Interviewer: W43 is the only tryptophan in our target, the bacterial ribosomal protein bS6, and it sits on a strand with charged E41 and R46 close by in the sequence. What could an antibody do with a surface like that? I'll write binder residues with H: or L: for heavy or light chain, and target residues with no prefix, each chain numbered straight through from its first residue.
Target, bS6: MALFEHVLLLKQDLSSTDLSSELKNHEDTLKELHGNVVYKESWGLRNLAYPIKENKKAFYEFMNIEMPQENISQLNSKLNLNENVIRYLSIKVKSFGETPTLMNREKE
Starting antibody Fv, VH then VL: VH: QVQLVQSGAEVKKPGASVKVSCKASGYTEGFNLINWVRQAPGQGLEWIGVILPALEEPWLDQKFKDRVTITVDKSTSTAYMELSSLRSEDTAVYYCARQRVQRYYFPYWGQGTLVTVSS VL: EIVLTQSPATLSLSPGERATLSCRASESVPEPPNGALNWFQQKPGQPPKLLIHAASKLASGVPSRFSGSGSGTDFTLTISSLEPEDFAVYFCQQLQPTTSTFGGGTKVEIK

Co-folded model of the target and the binder:
């Protein structure tokens, strides 16, 4: 089991219902790949430095995840096929940090 | 070993612009932010803003939002801070500092870049 | 924005003495996970060096003679027995998700 800081960028025009469904589907995919979400945090709808797939903004969804490192390529393959995910990033870590993160919008 | 190497000292006239670079090297855990901080001679520290290089989105202190642009070149692992419409009170050492998104402190600092604004 | 006021501006002491540095905030400084109060040391010609984060947590590689305390609006940095390398300027910092401010500093100098 490896630990990752993980971010999804999702299309700017998703409804709150669609966004919740995408996050649920993502969690189910992680479970299928023998992983799980340890913590999740919405960073909200944010501007992009440049348009991605014709989006000028994206919903940023941060997660602390654990999964077998050998399964990360399968996760990426599923994310690449998801039209609602315009970008994703995963960075392996030795331990998770403080939650909520410094990016948390709830305290604005 | 984490290192942040900044560009060299600059001398500018009032009204000009300056662009300071900050090249990051070495492993850092997790998503990282690059903060920009300045220190006028004999004065304290003043926070300018921050960028998350992986996502290329900056946040600026309100007093700088109209004059500062923070960007990144991911291919060279280099962040940039550009300050325009320079005034004499902008004379300072400009620092970059690295921060993990899940940590509330700056453990790694660049060496500083002296910007002198004089007529 | 939170204004940090450090006192005294200058502290003149001898090696072996105890140094007590104050940082007062204009409003309550959030604690992790919502923010932090940090302390830095700075020597001439050098960048700041992190000493204490989250008011009281010692940073990696920092000697145990340094300690921090306080919460809310009143914070203290203590150096239990001054060493020659401790004569420097010390800054407090508050850090929140979208903003940070620093105190004006306390210079610890040889008496």
């Amino acid at each position: 089991m490896a630990l990752f800081e993980h971010v999804l960028l999702l299309k700017q025009d998703l409804s709150s219902t669609d966004l919740s469904s995408e996050l649920k589907n993502h969690e189910d995919t992680l479970k299928e790949l023998h992983g799980n979400v340890v913590y999740k945090e919405s960073w909200g709808l944010r501007n992009l430095a440049y348009p991605i797939k014709e989006n000028k903004k994206a919903f940023y969804e941060f997660m602390n995840i654990e999964m077998p490192q050998e399964n990360i390529s399968q996760l990426n393959s599923k994310l690449n096929l998801n039209e609602n995910v315009i970008r994703y990033l995963s960075i392996k870590v030795k331990s998770f940090g403080e939650t909520p993160t410094l990016m948390n919008r709830e305290k604005e | 070993q984490v290192q942040l190497v900044q560009s060299g000292a600059e001398v500018k006239k009032p009204g000009a612009s300056v662009k300071v670079s900050c090249k990051a090297s070495g492993y850092t855990e997790g998503f990282n932010l690059i903060n920009w901080v300045r220190q006028a001679p004999g004065q304290g520290l003043e926070w300018i803003g921050v960028i998350l290089p992986a996502l290329e989105e900056p946040w600026l202190d309100q007093k700088f939002k109209d004059r500062v642009t923070i960007t990144v070149d991911k291919s060279t692992s280099t962040a940039y801070m550009e300050l325009s419409s320079l005034r004499s009170e902008d004379t300072a050492v400009y620092y970059c500092a690295r921060q993990r998104v899940q940590r509330y402190y700056f453990p790694y600092w660049g060496q500083g870049t002296l910007v002198t604004v004089s007529s | 924005e939170i204004v940090l006021t450090q006192s005294p501006a200058t502290l003149s002491l001898s090696p072996g003495e105890r140094a007590t540095l104050s940082c007062r905030a204009s409003e309550s400084v959030p604690e992790p996970p919502n923010g932090a109060l940090n302390w830095f040391q700075q020597k001439p010609g050098q960048p700041p060096k992190l000493l204490i984060h989250a008011a009281s947590k010692l940073a990696s590689g920092v000697p145990s003679r340094f300690s921090g305390s306080g919460s809310g609006t009143d914070f203290t940095l203590t150096i239990s027995s001054l060493e020659p390398e401790d004569f420097a300027v010390y800054f407090c910092q508050q850090l929140q998700p979208t903003t940070s401010t620093f105190g004006g500093g306390t210079k610890v100098e040889i008496k």

Designer: A tryptophan offers a broad, greasy surface, while the charged residues can reward a well-placed partner. One caution: the structures and the binding outcomes we discuss all come from a structure prediction model, and none has been measured. Whether any of these antibodies really binds is unknown.

Interviewer: Trial 1 puts two mutations into CDR-H2 of the starting design, H:L52D and H:L55T. Is binding to the target diminished in this variant?

Designer: Yes, it is predicted to be diminished, so the starting design stays the parent sequence. Neither design has a pose clear enough to read contacts from. Both mutations swap a greasy leucine for something more polar, which may cost hydrophobic packing, but the two can't be separated here.

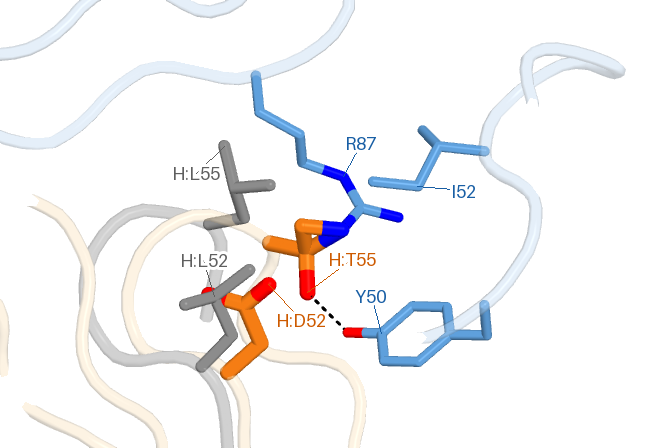
Close-up of H:L52D and H:L55T, with the old binder laid onto the new pose, old side chains gray, new ones orange and target residues Y50, I52 and R87 blue. Only one of the repeated predictions is pictured each time, with dashes for its possible hydrogen bonds; the discussion ignores those that don't recur across predictions.

Interviewer: Trial 2 combines H:W59E in CDR-H2 with H:V101Q in CDR-H3. How is binding affected?

Designer: Negatively, according to the prediction, and the parent sequence is unchanged. Again there is no dependable pose on either side. Two hydrophobic side chains become a charged one and a polar one, so lost packing is a reasonable guess, with no way to divide the blame.

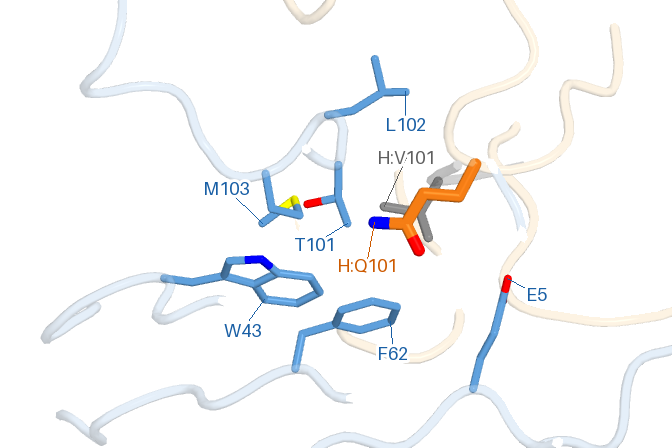
Close-up of H:V101Q, with target residues E5, W43, F62, T101, L102 and M103 drawn.

Interviewer: Trial 3 changes two prolines, H:P53T in CDR-H2 and L:P33S in CDR-L1. Would this variant be preferred over the parent sequence for engaging the target?

Designer: Yes, it is predicted to bind far better, and it becomes the new parent sequence. Yet neither H:T53 nor L:S33 settles into steady contact with the target, so the contacts don't explain the gain. Proline is rigid, and losing it may let the loops adjust, but that is only an inference, and the credit belongs to the pair.

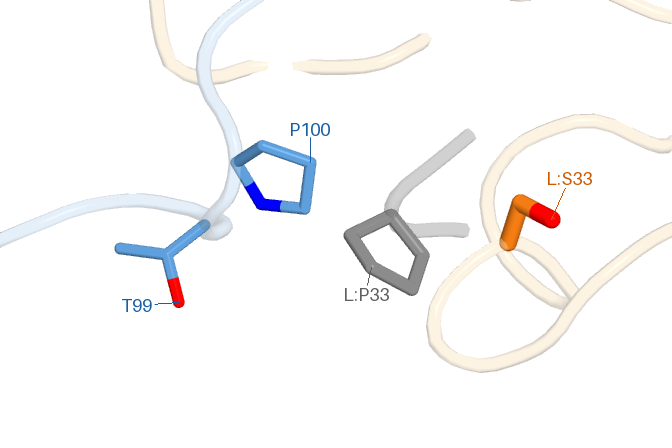
Close-up of L:P33S, with target residues T99 and P100 drawn.

Interviewer: Trial 4 is a single mutation in CDR-H2, H:L55A. Is it better, worse, or the same as the parent sequence?

Designer: Far worse, by prediction, so it is dropped. In the parent sequence H:L55 rests against L9, Y60 and L89. Alanine keeps only Y60, and L:P32 also loses its contact with P100. The likely reason is size: alanine is too short to fill the greasy space leucine occupies.

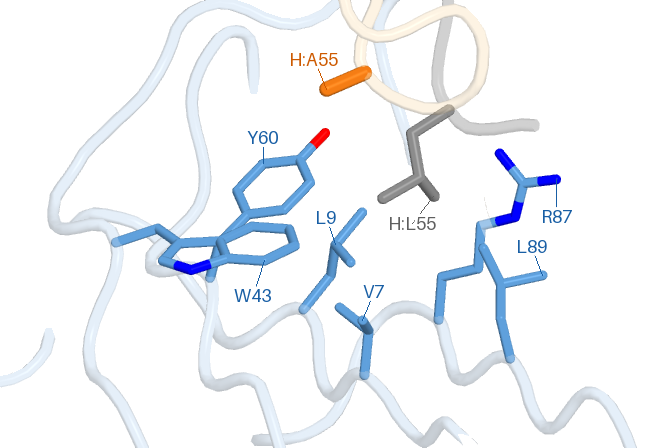
Close-up of H:L55A, with target residues V7, L9, W43, Y60, R87 and L89 drawn.

Interviewer: Trial 5 stays in CDR-H2 with H:W59Y. What would you expect if it were tested against the target?

Designer: Expect weaker binding, the model suggests; the parent sequence stands. H:W59 lies against R46 and M103, whereas the tyrosine touches R105 instead. H:Q102 also loses T101, and L:P32 loses P100. Tyrosine is still aromatic but smaller, and probably can't cover the same ground.

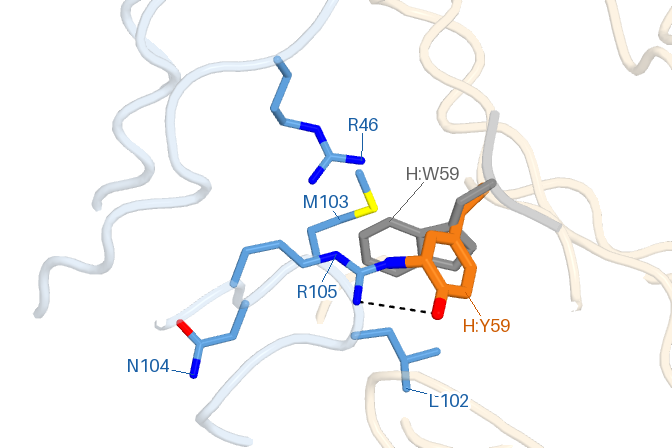
Close-up of H:W59Y, with target residues R46, L102, M103, N104 and R105 drawn.

Interviewer: Trial 6 moves to CDR-H1 with H:F31K. Is binding diminished?

Designer: Yes, and the predicted drop is large, so the mutation is not kept. H:F31 nestles among E5, V7, L89 and I91, and its backbone hydrogen-bonds to E5. With lysine, the model no longer gives a trustworthy pose. A positive charge is probably poorly suited to a spot lined by V7, L89 and I91, even with E5 nearby.

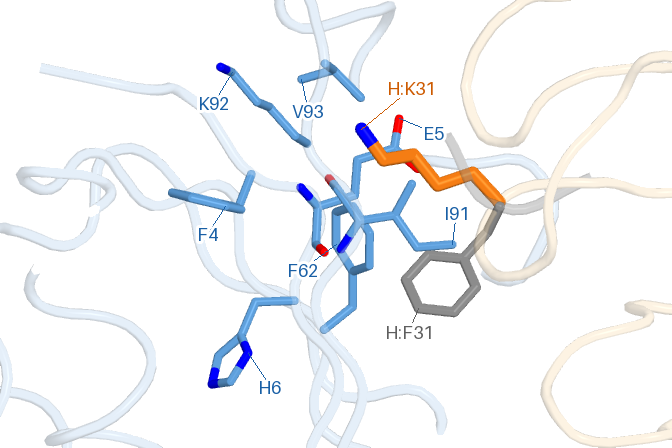
Close-up of H:F31K laid onto the earlier design's pose, with target residues F4, E5, H6, F62, I91, K92 and V93 drawn.

Interviewer: Trial 7 pairs H:F31L, at that same CDR-H1 position, with L:T98Y in CDR-L3. How is binding affected?

Designer: Positively, the prediction says, and both mutations enter the parent sequence. H:L31 keeps the backbone hydrogen bond to E5 and packs against F62, L89 and I91. L:T98 only grazed N104 and R105; L:Y98 hydrogen-bonds to R46 and to the backbone of M103, and packs on M103 too. H:Y104 gains a hydrogen bond to the backbone of T101, while H:W59 gives up R46 and M103. The added light-chain contacts may help, but the two mutations arrive together and share the credit.

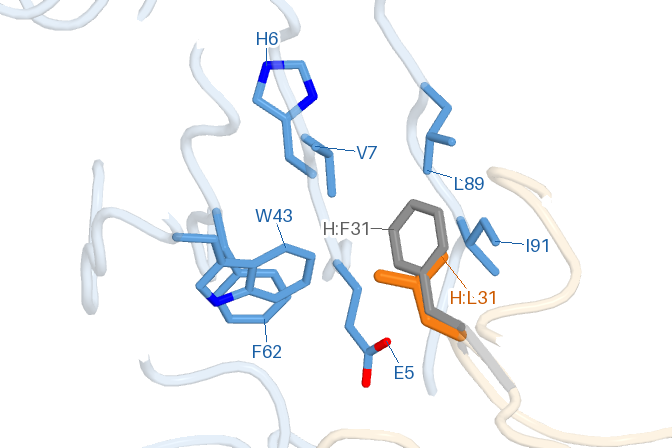
Close-up of H:F31L, with target residues E5, H6, V7, W43, F62, L89 and I91 drawn.

Interviewer: Trial 8 joins H:Y27W in CDR-H1 with H:Q99I in CDR-H3. Would this variant be preferred over the parent sequence?

Designer: No; neither is predicted to bind better, and the parent sequence carries on. H:Y27 merely brushes K92, and the tryptophan has no lasting contact. H:Q99 sits on L102, and so does the isoleucine. Little changes at the interface, which fits the flat result.

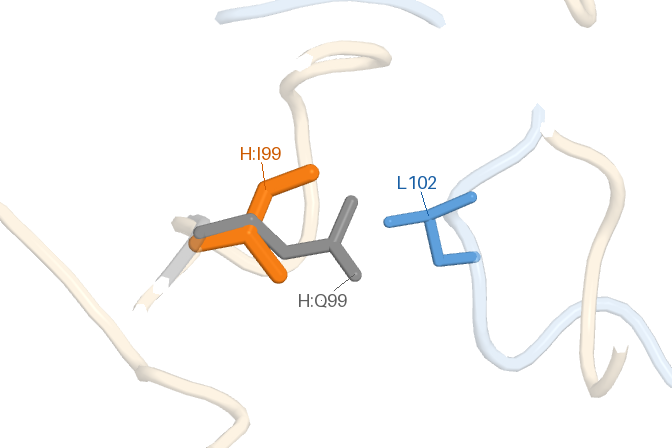
Close-up of H:Q99I, with target residue L102 drawn.

Interviewer: Trial 9 has H:A54D in CDR-H2 and H:Q102Y in CDR-H3. Better, worse, or the same?

Designer: Far worse, by prediction, so neither is kept. The backbone of H:A54 hydrogen-bonds to R87. H:Q102 packs on F62, G97 and T101, and hydrogen-bonds to N64 and to the backbones of G97 and E98. None of that can be read in the variant, whose pose is unreliable. Tyrosine's bulk may be hard to fit, but the aspartate could equally be at fault.

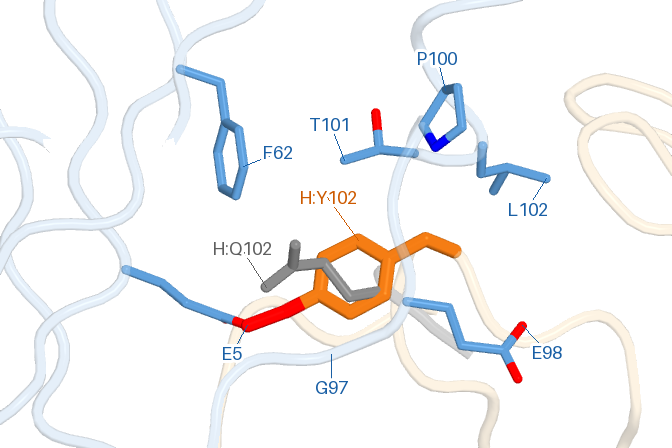
Close-up of H:Q102Y, with target residues E5, F62, G97, E98, P100, T101 and L102 drawn.

Interviewer: Trial 10 puts phenylalanine at that CDR-H3 position, H:Q102F, along with L:P32W in CDR-L1. What would you expect?

Designer: Expect much weaker binding, on the model's evidence; the parent sequence holds. H:F102 touches plenty, including E5, F62, G97 and E98, but the glutamine's hydrogen bonds are gone. L:W32 only skims L102 and N104. Elsewhere, H:L33 loses L102 and H:L52 loses M103. The lost polar contacts may matter, though the pairing leaves that open.

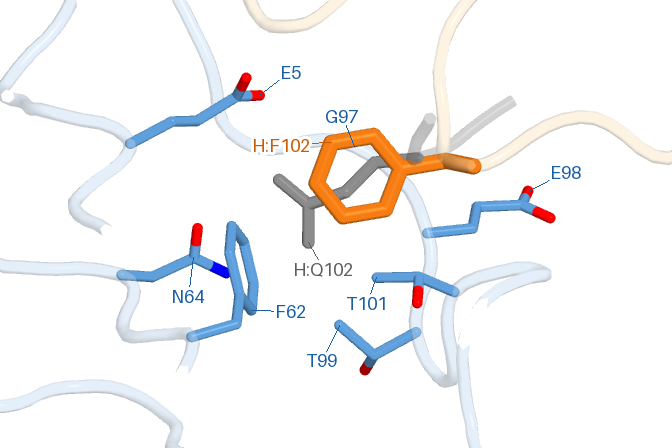
Close-up of H:Q102F, with target residues E5, F62, N64, G97, E98, T99 and T101 drawn.

Interviewer: Trial 11 makes two light-chain mutations, L:S33F in CDR-L1 and L:Y98F in CDR-L3. Is binding diminished?

Designer: Yes, it is predicted to be diminished, and the parent sequence remains. L:F98 still packs on M103, and adds R105, but without tyrosine's hydroxyl it loses the hydrogen bonds to R46 and to the M103 backbone. L:F33 gains P100. Losing that polar group is a plausible cause, not an isolated one.

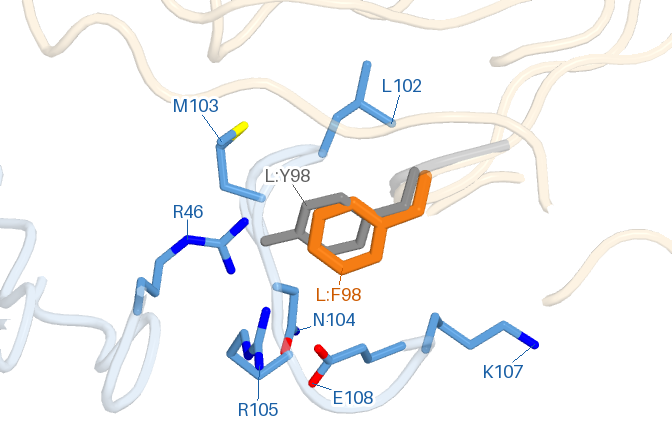
Close-up of L:Y98F, with target residues R46, L102, M103, N104, R105, K107 and E108 drawn.

Interviewer: Trial 12 is H:Y104N in CDR-H3, on its own. How is binding affected?

Designer: It isn't, really, according to the prediction, so the parent sequence is kept. H:Y104 packs on E98 and L102 and hydrogen-bonds to the backbones of P100 and T101; asparagine retains only L102. Meanwhile H:E57 gains L48 and a hydrogen bond to the backbone of A49, which may offset the loss.

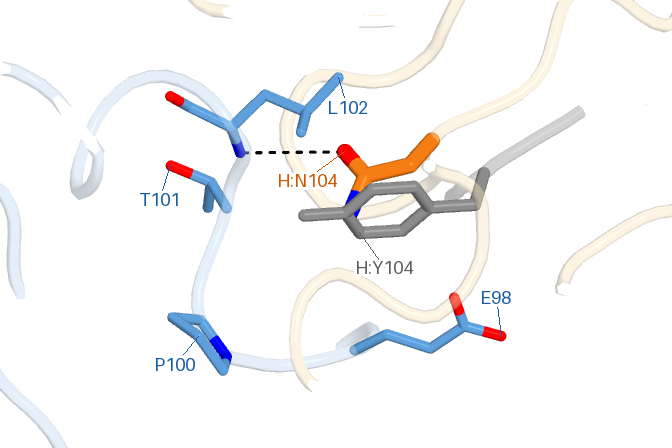
Close-up of H:Y104N, with target residues E98, P100, T101 and L102 drawn.

Interviewer: Trial 13 returns to CDR-H3 with H:Q102E alone. Would it be preferred over the parent sequence?

Designer: No, the parent sequence is predicted to bind far better. The pose shifts, and H:E102 touches only G97 and E98, losing F62, N64 and T101. H:R100 also drops its hydrogen bond to the backbone of S95. Glutamate places a negative charge beside E98, so repulsion is a likely contributor.

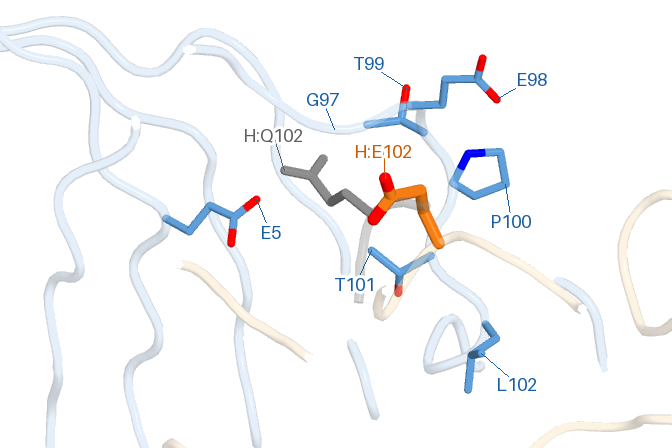
Close-up of H:Q102E, with target residues E5, G97, E98, T99, P100, T101 and L102 drawn.

Interviewer: Trial 14 combines H:E56G in CDR-H2 with H:R100I in CDR-H3. Better, worse, or the same?

Designer: Far worse, in the model's view, so the parent sequence stays. H:E56 barely meets A49 and Y50. H:R100 does more: a salt bridge with E5, packing on V93 and a hydrogen bond to the backbone of S95. The variant has no dependable pose. Isoleucine can't form a salt bridge, which probably hurts, though the glycine came along too.

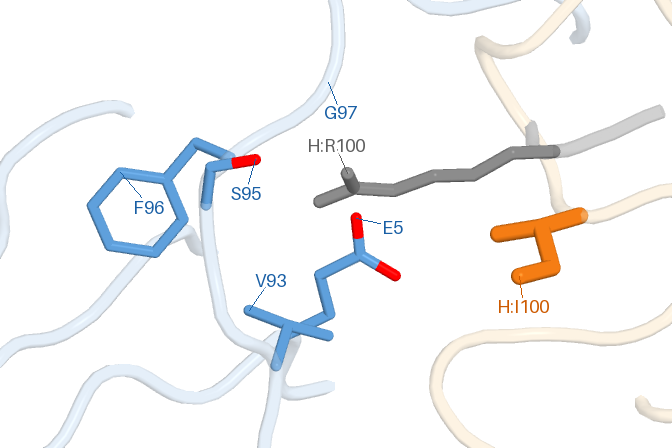
Close-up of H:R100I, with target residues E5, V93, S95, F96 and G97 drawn.

Interviewer: Trial 15 has H:G30A in CDR-H1 and H:Y104G in CDR-H3. What would you expect?

Designer: Expect much weaker binding, as predicted; neither is carried forward. H:G104 just grazes L102, and H:A30 just grazes E5. Next door, H:E29 loses V93 and its hydrogen bonds to the backbones of K94 and S95. That neighbour's loss may count for much of the drop, but the pair can't be untangled.

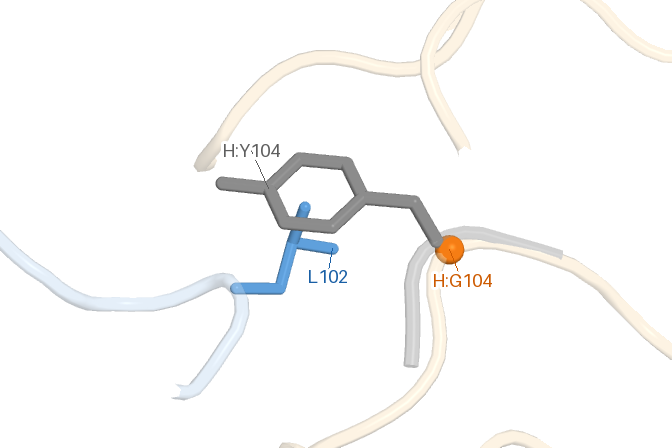
Close-up of H:Y104G, with the old binder laid onto the new pose and target residue L102 drawn.

Interviewer: Trial 16 joins H:V101Y in CDR-H3 with L:Y98F in CDR-L3. Is binding diminished?

Designer: Yes, by a large margin in the prediction, and the parent sequence survives. H:V101 packs on W43, T101 and M103 and pairs backbone to backbone with L102. The variant shows no reliable pose. Tyrosine is much bulkier than valine and may not fit there, but L:Y98F could contribute.

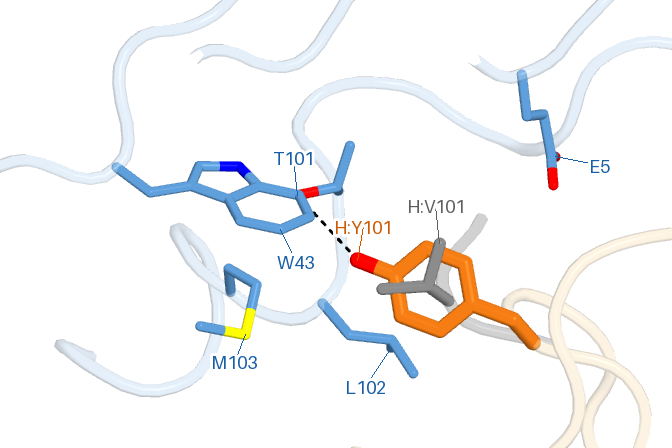
Close-up of H:V101Y, with target residues E5, W43, T101, L102 and M103 drawn.

Interviewer: Trial 17 is a single CDR-H3 mutation, H:Q102M. How is binding affected?

Designer: Positively, the model predicts, and it joins the parent sequence. The pose shifts: the glutamine's hydrogen bonds go, and H:M102 packs on Y39, E41, F62 and M63. H:L33 now meets W43, H:L52 meets F62 and H:L31 adds V7. Methionine's greasy side chain probably suits F62 and M63.

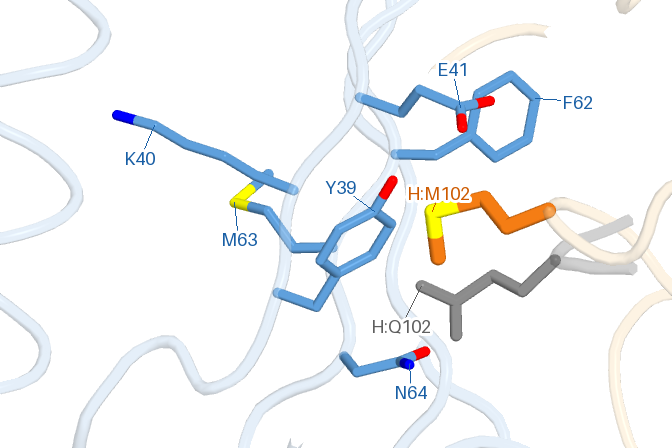
Close-up of H:Q102M, with the old binder laid onto the new pose and target residues Y39, K40, E41, F62, M63 and N64 drawn.

Interviewer: Where does that leave the design?

Designer: This is the best of the series, predicted to bind far better than the start, with a confident modelled interface. It carries H:F31L, H:P53T, H:Q102M, L:P33S and L:T98Y.
Final design, VH then VL: VH: QVQLVQSGAEVKKPGASVKVSCKASGYTEGLNLINWVRQAPGQGLEWIGVILTALEEPWLDQKFKDRVTITVDKSTSTAYMELSSLRSEDTAVYYCARQRVMRYYFPYWGQGTLVTVSS VL: EIVLTQSPATLSLSPGERATLSCRASESVPEPSNGALNWFQQKPGQPPKLLIHAASKLASGVPSRFSGSGSGTDFTLTISSLEPEDFAVYFCQQLQPYTSTFGGGTKVEIK

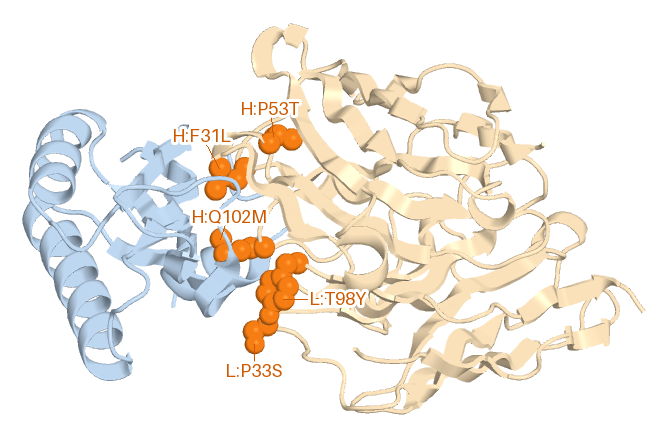
The whole final complex, target pale blue and binder pale orange, with the side chains that differ from the start as orange spheres.

Interviewer: So what does this target want from a binder?

Designer: The predictions favor a greasy centre with polar anchors at its edge. For the centre, they favor leucine at H:31 and H:55, against V7 and its strand neighbours; lysine at H:31 and alanine at H:55 both fare far worse. H:L33, H:W59 and H:V101 cover W43, and trimming H:W59 to tyrosine is predicted to cost binding.

At H:102, methionine leads and glutamine is workable. Glutamate is strongly disfavored on its own; tyrosine and phenylalanine also do badly, but only in company with other mutations. So greasiness alone isn't the rule there.

At the edge, keep H:R100 for its salt bridge with E5, and H:E29 for the backbones of K94 and S95. Tyrosine at L:98, hydrogen-bonded to R46, looks preferable to phenylalanine, though never tested alone. H:104 tolerated asparagine in the earlier pose, while glycine failed alongside H:G30A.

What to avoid, then, is charge in the greasy centre, a side chain too small to fill it, and a negative charge at H:102. The proline replacements at H:53 and L:33 are worth keeping as a pair, even though the contacts don't say why.